Interviewer: A leucine on one of the target's loops stands out at this site, beside a helix bearing valines and isoleucines. The target is a T6SS immunity protein Tdi1 C-terminal domain-containing protein from Gammaproteobacteria.

Its sequence is: MFLIHPSKEEINDGLEAWGWLDFSGKEPFAVTAFGDVFFDANDGVYFLDKVSGELEPVCDTKKQLEEILNSADGQDHFLMSELVLLAREHGLILGYGECYEFKILPMLNGEMVFDNLQKMDFKVSLHIAGQIIGQVKDFPEGTQIEEVKLGNS

The starting minibinder, of 65 residues, is: MEEFTFKIKEDEEFLKSLSDEEAINYVNFYLIQILQLMASNDKERVKKLTEAFFRFLLELISRKQ

Modelled complex:
Amino acid sequence: MFLIHPSKEEINDGLEAWGWLDFSGKEPFAVTAFGDVFFDANDGVYFLDKVSGELEPVCDTKKQLEEILNSADGQDHFLMSELVLLAREHGLILGYGECYEFKILPMLNGEMVFDNLQKMDFKVSLHIAGQIIGQVKDFPEGTQIEEVKLGNS
Amino acid sequence: MEEFTFKIKEDEEFLKSLSDEEAINYVNFYLIQILQLMASNDKERVKKLTEAFFRFLLELISRKQ
């Protein structure tokens, strides 16, 4: 109910639009009903949050993540569980290959409420979110330049 | 430099994978976000997002046809 199961190809294709983030060594293993992505890496579990546009460390192991997601606070924070339940109550049910998406992105001041929810193919949702957020997100000067200056200047 | 080249290759392959319905949904979603930025008077983000959208549309039209 709170997770969807896209193919790894669909995930990787969408992640190509998130070029300012470094996914090296991070393996996607779970996707939320909102199309946010959990990754497993040698140094811990990471979460791509489409609302903030950030790739954030969460915890050390998948087992620890499971415990976090068994809590009400963890479910609401990472899975947006209250919005998922509200959407289902109002008949907005995900079909195959779909995720929830905001009609107006929260980064652009869209409210995180049912009236601002729609369904979208996950393939489209992940890619277009990266495209738009990448253009409008405030970046510190040198974020991408600092990483490549030794290899490509 | 390399960022520019990388974006072009990714958009081409992704665009070829889209059905007509998926492409329409992509375009409509993009437009709604641009309209939101216009309504909030964020001229710099409107310019950036509109320019990116125009390039995406040109690629989409040329790849689908």

How are the mutants judged?

Designer: Each is compared with the parent, the best design so far. All structures and outcomes come from computation, not experiment. Mutations are always in the binder, and the residues they contact are the target's.

Interviewer: In helix 1, Ser17 hydrogen-bonds to target Lys123, and in helix 3, Ala52 rests against Gln135. What would you anticipate from Ser17Lys/Ala52Ser?

Designer: Essentially no predicted change, so the parent stays. The binder shifts, Lys17 forms salt bridges with target Glu9 and Asp13, and Ser52 hydrogen-bonds to Gln135. These may simply offset the lost serine bonds.

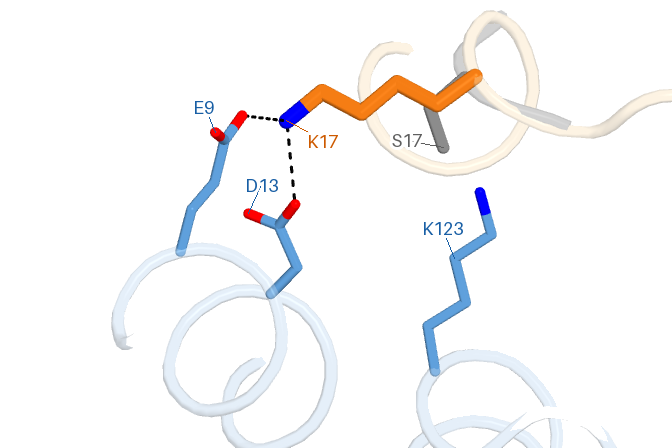
Ser17Lys near target Glu9, Asp13 and Lys123, with the old side chain gray, the new one orange and target residues blue. Only one of the repeated predictions is pictured each time, with dashes for its possible hydrogen bonds; the text follows the consensus of the predictions, so the two can differ.

Interviewer: Phe14 in helix 1 contacts target Lys123 and His127, while Phe29 in helix 2 nestles among Glu101, Leu105, Met120, Ile128 and Ile132. Is binding worse or better with Phe14Glu/Ser17Trp/Phe29Ile?

Designer: Far worse, the prediction says, and no reliable pose emerges. Losing two aromatic rings probably strips away much nonpolar packing, though no single mutation can be blamed.

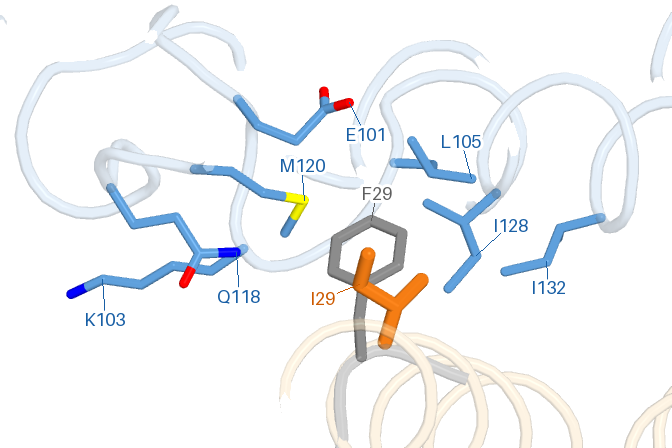
Phe29Ile laid onto the parent's pose, near target Leu105, Met120, Ile128 and Ile132.

Interviewer: Tyr26 in helix 2 touches target Val124 and Ile128 and hydrogen-bonds to His127. Arg45 in helix 3 pairs with target Asp138 and bonds to the Val136 backbone. Describe the predicted effect of Tyr26Phe/Arg45Phe.

Designer: None, and the parent stays. Phe26 keeps Val124 and Ile128, while Phe45 has no stable partner. In a shifted pose, binder Phe4 reaches target Phe139 and Pro140, perhaps compensating for the lost polar bonds.

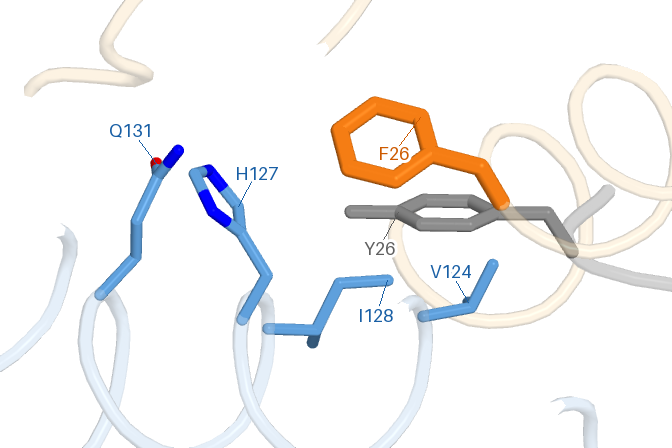
Tyr26Phe with target Val124, His127, Ile128 and Gln131.

Interviewer: Phe29Val/Ala52His changes the ring against target Met120 and the alanine against Gln135. Should it be considered a gain-of-binding mutant?

Designer: No, it is predicted to lose heavily, with no dependable placement. Valine may underfill the ring's space, and histidine may crowd a spot that accommodates alanine or serine.

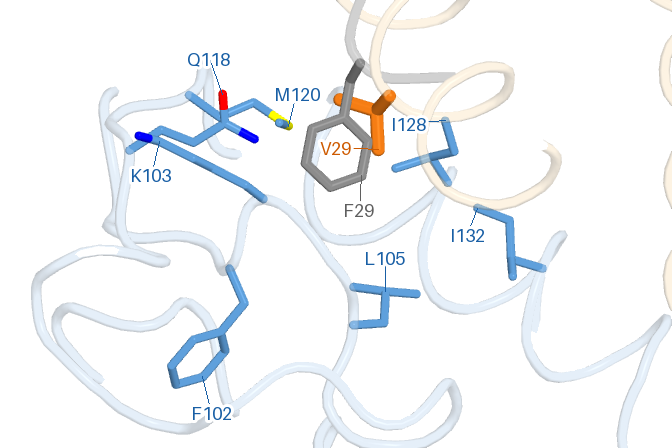
Phe29Val among target Leu105, Met120, Ile128 and Ile132.

Interviewer: Leu37 in helix 2 leans on that loop leucine, target Leu108. What would you expect from Phe14Arg/Leu37Asn/Arg45His, which also replaces partners of target His127 and Asp138?

Designer: A large predicted decline, with the pose uncertain. Arginine would bring positive charge near target Lys123, and asparagine would put a polar group against Leu108. Either could contribute.

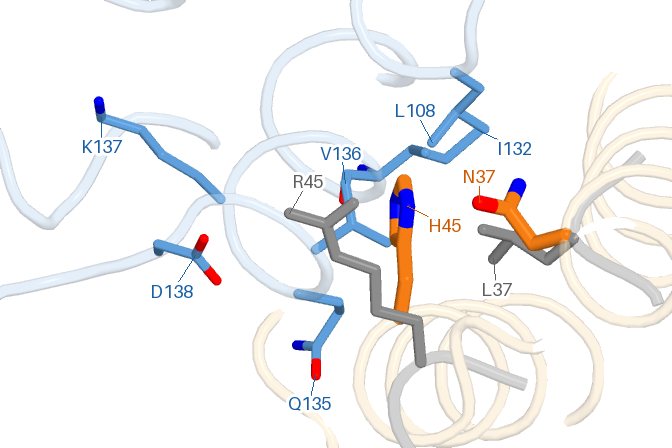
Arg45His and Leu37Asn laid onto the parent's pose, near target Leu108, Val136 and Asp138.

Interviewer: Leu49 in helix 3 meets target Ile132, Gln135 and Val136, and Ser17 bonds to Lys123. Does Ser17Ile/Leu49Lys make binding worse or better?

Designer: Much worse in the prediction, which finds no trustworthy arrangement. Since position 17 tolerates at least one replacement, I suspect the cost of burying Lys49's charge against nonpolar side chains.

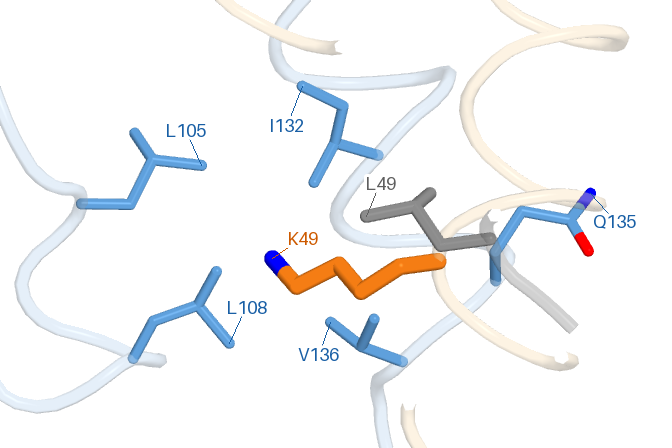
Leu49Lys laid onto the parent's pose, near target Ile132, Gln135 and Val136.

Interviewer: Lys48 in helix 3 bonds to the backbone of target Gln135, and Leu37 touches Leu108. What is your prediction for Leu37Lys/Lys48Tyr?

Designer: Decline. It is steep, and the pose is unresolved. A charged lysine is plausibly a poor partner for target Leu108, although the tyrosine may share responsibility.

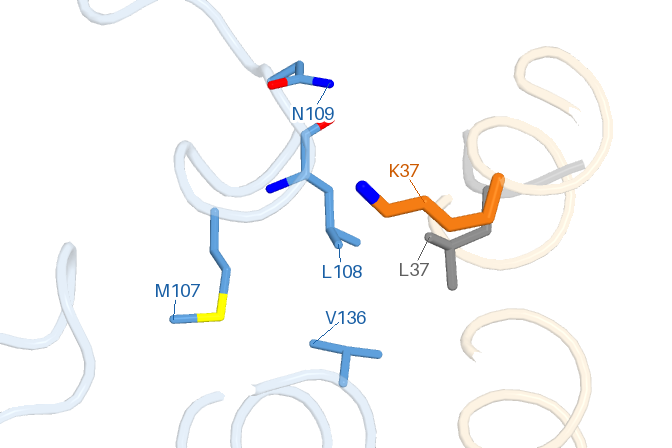
Leu37Lys laid onto the parent's pose, near target Met107, Leu108 and Asn109.

Interviewer: Loop residue Glu10 sits against the like-charged target Glu16, and Ile32 in helix 2 grazes Lys103 and Ile104. Is Glu10Asn/Ile32Tyr/Lys48Tyr a gain-of-binding mutant?

Designer: No, it loses predicted binding. Asn10 only brushes Glu16, Tyr32 lies against Lys103 and Ile104, and Tyr48 meets Phe139. But the binder shifts and its Gln36 lets go of target Leu108, which may outweigh the added packing.

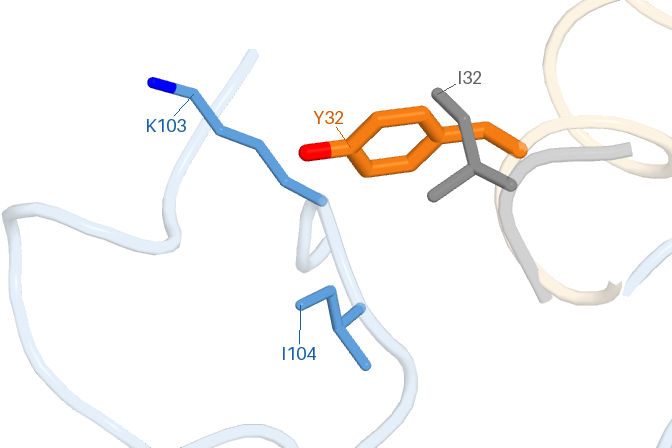
Ile32Tyr beside target Lys103 and Ile104.

Interviewer: Ser17Lys/Arg45Gln replaces polar partners of target Lys123 and Asp138. What outcome would you anticipate?

Designer: Essentially no computed change, so the parent is kept. Lys17 pairs with target Asp13, Gln45 skims Glu146, and a shift brings binder Phe4 onto Phe139, Pro140 and Thr143. Again, the original polar bonds seem exchangeable for other contacts.

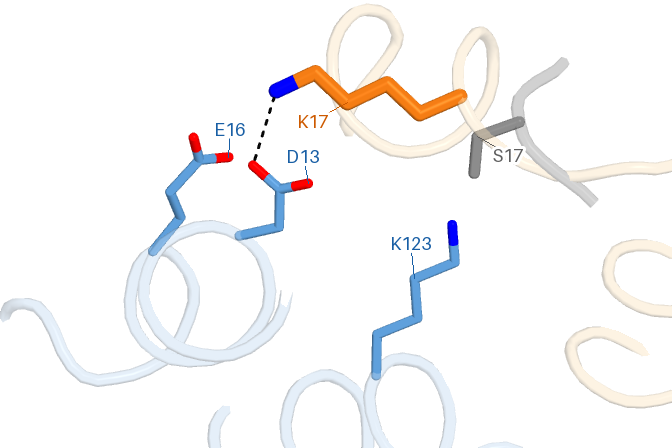
Ser17Lys with target Asp13, Glu16 and Lys123.

Interviewer: In the binder's loops, Asp11 hydrogen-bonds to target Gln131, and Leu18 lightly touches Lys123 and Val124. Is Asp11Leu/Leu18Asp/Phe29Ile worse or better?

Designer: Far worse, as modelled, with no convincing pose. All three mutants that shrink Phe29 fare this way, suggesting that its broad ring matters, though each carries other mutations too.

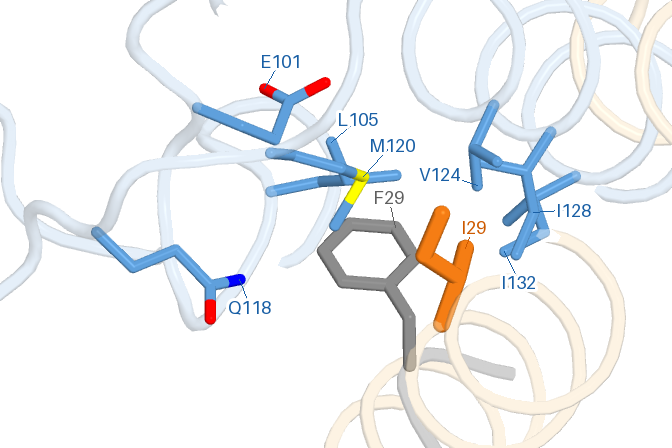
Phe29Ile laid onto the parent's pose, near target Leu105, Met120, Val124 and Ile128.

Interviewer: Glu2 and Phe6, in the binder's N-terminal loop, have no lasting target contact, while Glu10 faces target Glu16. Give the predicted effect of Glu2Pro/Phe6Val/Glu10Lys.

Designer: Improvement. This becomes the parent, with all three mutations carried forward. Lys10 forms a salt bridge with Glu16, while Pro2 and Val6 find no stable partners. Turning repulsion into attraction is the likeliest reason, although no mutant isolates it.

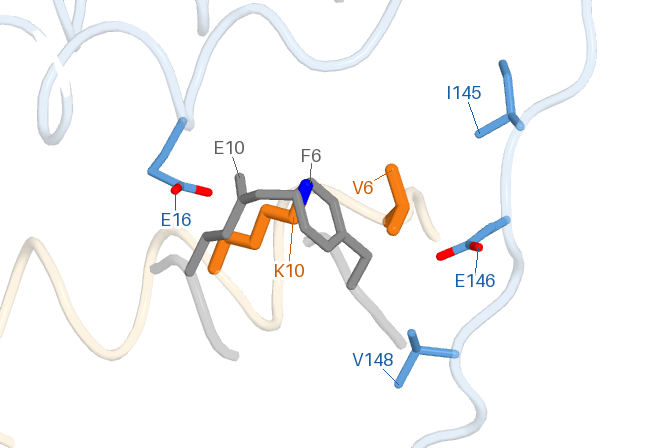
Phe6Val and Glu10Lys near target Glu16, Ile145 and Val148, with the old binder laid onto the new pose.

Interviewer: In this parent, loop residue Phe4 contacts target Val148, and Asp11 grazes His127 and Gln131. Tyr30 in helix 2 covers target Ile128 and Ile132. Does Phe4Trp/Asp11Ser/Tyr30Ile count as a gain?

Designer: No, modelled binding falls. Trp4 has no steady partner, Ser11 bonds to target Glu16, and Ile30 still touches both isoleucines. The pose moves and binder Leu49 loses target Val136, so looser central packing may be responsible.

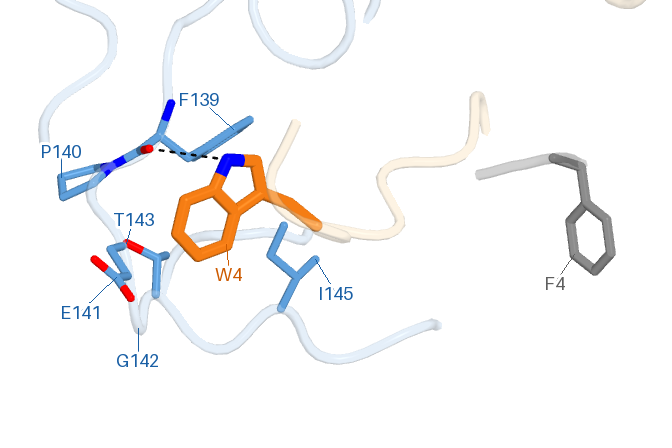
Phe4Trp near target Phe139, Pro140 and Thr143, with the old binder laid onto the new pose.

Interviewer: Loop residue Glu3 has no regular partner, whereas Arg45 pairs with target Asp138. What would you expect of Glu3Trp/Arg45Glu?

Designer: A predicted decline. Trp3 lies along target Gln144, Ile145 and Glu146, but Glu45 makes no lasting contact, and a shift takes binder Phe29 and Leu49 off target Ile132. Uncharged replacements at position 45 can be tolerated, so repulsion from Asp138 is a plausible cause.

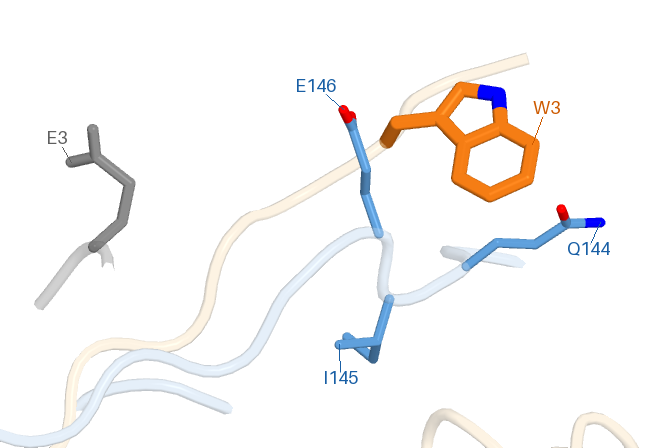
Glu3Trp near target Gln144, Ile145 and Glu146, with the old binder laid onto the new pose.

Interviewer: At the binder's tip, Met1 just reaches target Ser153, and Phe4 rests on Val148. Does binding get worse or better with Met1His/Phe4Tyr?

Designer: Better, by prediction, and this becomes the parent. Neither His1 nor Tyr4 holds a stable target contact, so the contacts do not explain the gain.

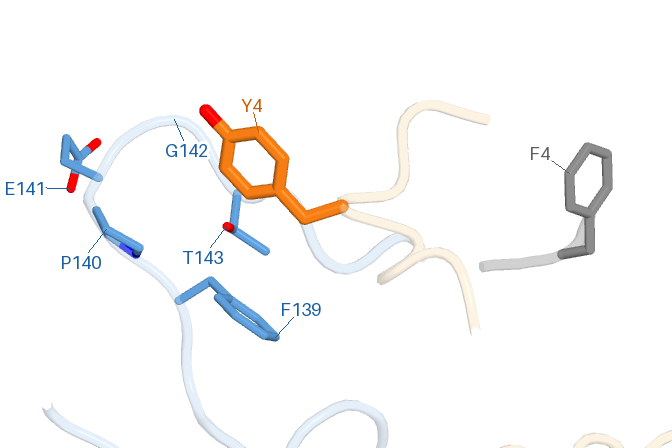
Phe4Tyr near target Phe139, Pro140 and Thr143, with the old binder laid onto the new pose.

Interviewer: Leu37 touches target Leu108, while Glu3 and helix 3's Phe56 have no steady partners. What is predicted for Glu3Ser/Leu37Ile/Phe56Leu?

Designer: Decline, and a large one. Ser3 bonds to target Glu146, Ile37 keeps Leu108 and adds Phe139 and Ile145, and Leu56 reaches Leu150. However, binder Ser17 loses its bonds to Lys123, and Tyr26 its packing against His127. The new contacts may compromise the fit elsewhere, though that hardly explains so large a drop.

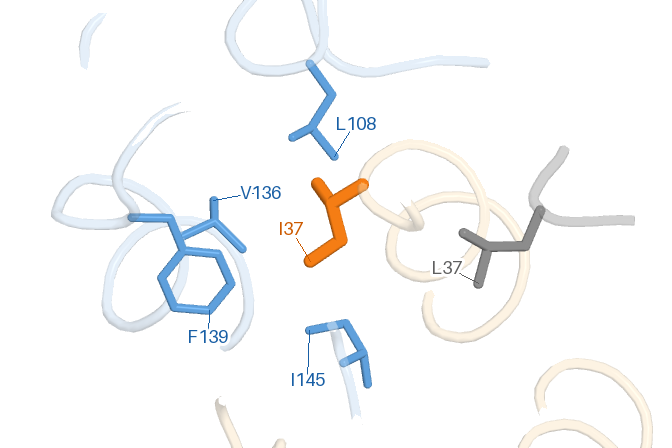
Leu37Ile near target Leu108, Phe139 and Ile145, with the old binder laid onto the new pose.

Interviewer: Tyr30 sits on target Ile128 and Ile132, and loop residue Asn41 has no persistent contact. Should Tyr30Met/Asn41Arg be considered a gain?

Designer: No, it is expected to lose binding. Met30 keeps both isoleucines and Arg41 finds no stable partner, while binder Ser17 loses its bonds to Lys123 and Leu49 leaves Val136. As with isoleucine here, a nonaromatic side chain may support the surrounding interface less well.

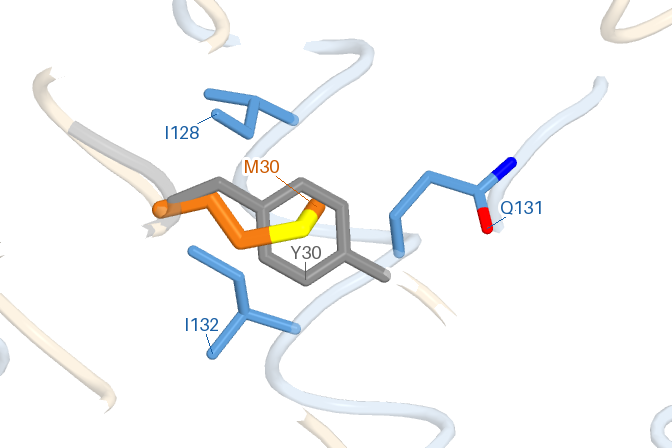
Tyr30Met with target Ile128, Gln131 and Ile132.

Interviewer: Neither Tyr4 in the loop nor Asn25 in helix 2 consistently touches the target. What would you anticipate from Tyr4Phe/Asn25Glu?

Designer: A large computed decline. The pose shifts, and Phe4 settles among target Gln135, Phe139, Thr143 and Ile145. Glu25 touches Met120 and bonds to the Asp121 backbone, while binder Ser17 loses Lys123 and Phe29 loses Ile132. Earlier parents carry Phe4, so I suspect the added negative charge near Asp121, though the reversal may cost something too.

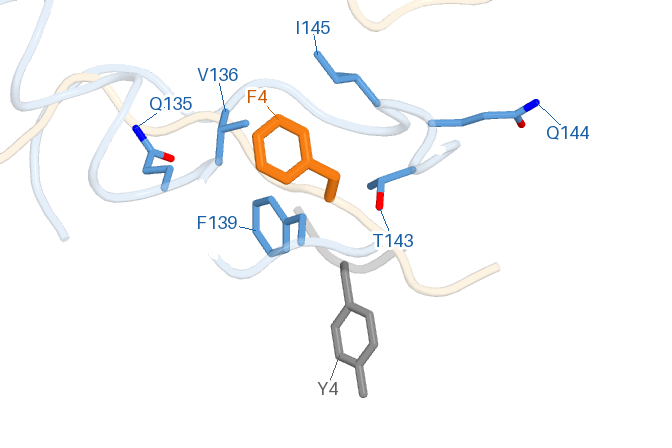
Tyr4Phe near target Gln135, Phe139, Thr143 and Ile145, with the old binder laid onto the new pose.

Interviewer: Which design comes out best overall?

Designer: The one carrying Met1His/Glu2Pro/Phe4Tyr/Phe6Val/Glu10Lys, which has a confidently modelled interface and is predicted to bind better than the start.

Its sequence is: HPEYTVKIKKDEEFLKSLSDEEAINYVNFYLIQILQLMASNDKERVKKLTEAFFRFLLELISRKQ

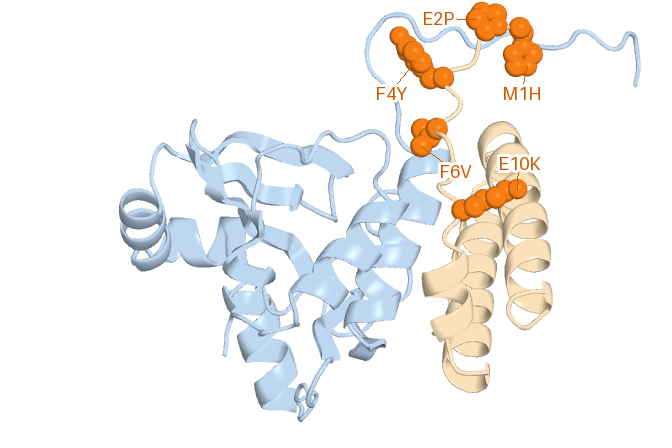
The final complex, with the target pale blue, the binder pale orange and side chains that differ from the start as orange spheres.

Interviewer: What does this target want from a binder?

Designer: The predictions favor preserving the nonpolar center. That means aromatic rings at binder positions 29 and 30 over target Ile128 and Ile132, leucine at 37 against Leu108, and leucine at 49 against Ile132 and Val136. Rings at 14 and 26 flank target His127. Binder Gln33 and Gln36 bond to the target loop's backbone, and Glu22 pairs with target Lys123, though no mutant tests those three.

Positions 17 and 45 appear more forgiving, and both predicted gains come from the binder's N-terminal loop. Lysine at 10 plausibly suits target Glu16, although that salt bridge is absent from the final model. Because the mutations come in groups, these preferences are inferences. The predictions argue against shrinking Phe29, putting polar or charged groups at 37 or 49, placing acids near target Asp121 or Asp138, and adding peripheral contacts at the expense of the central fit.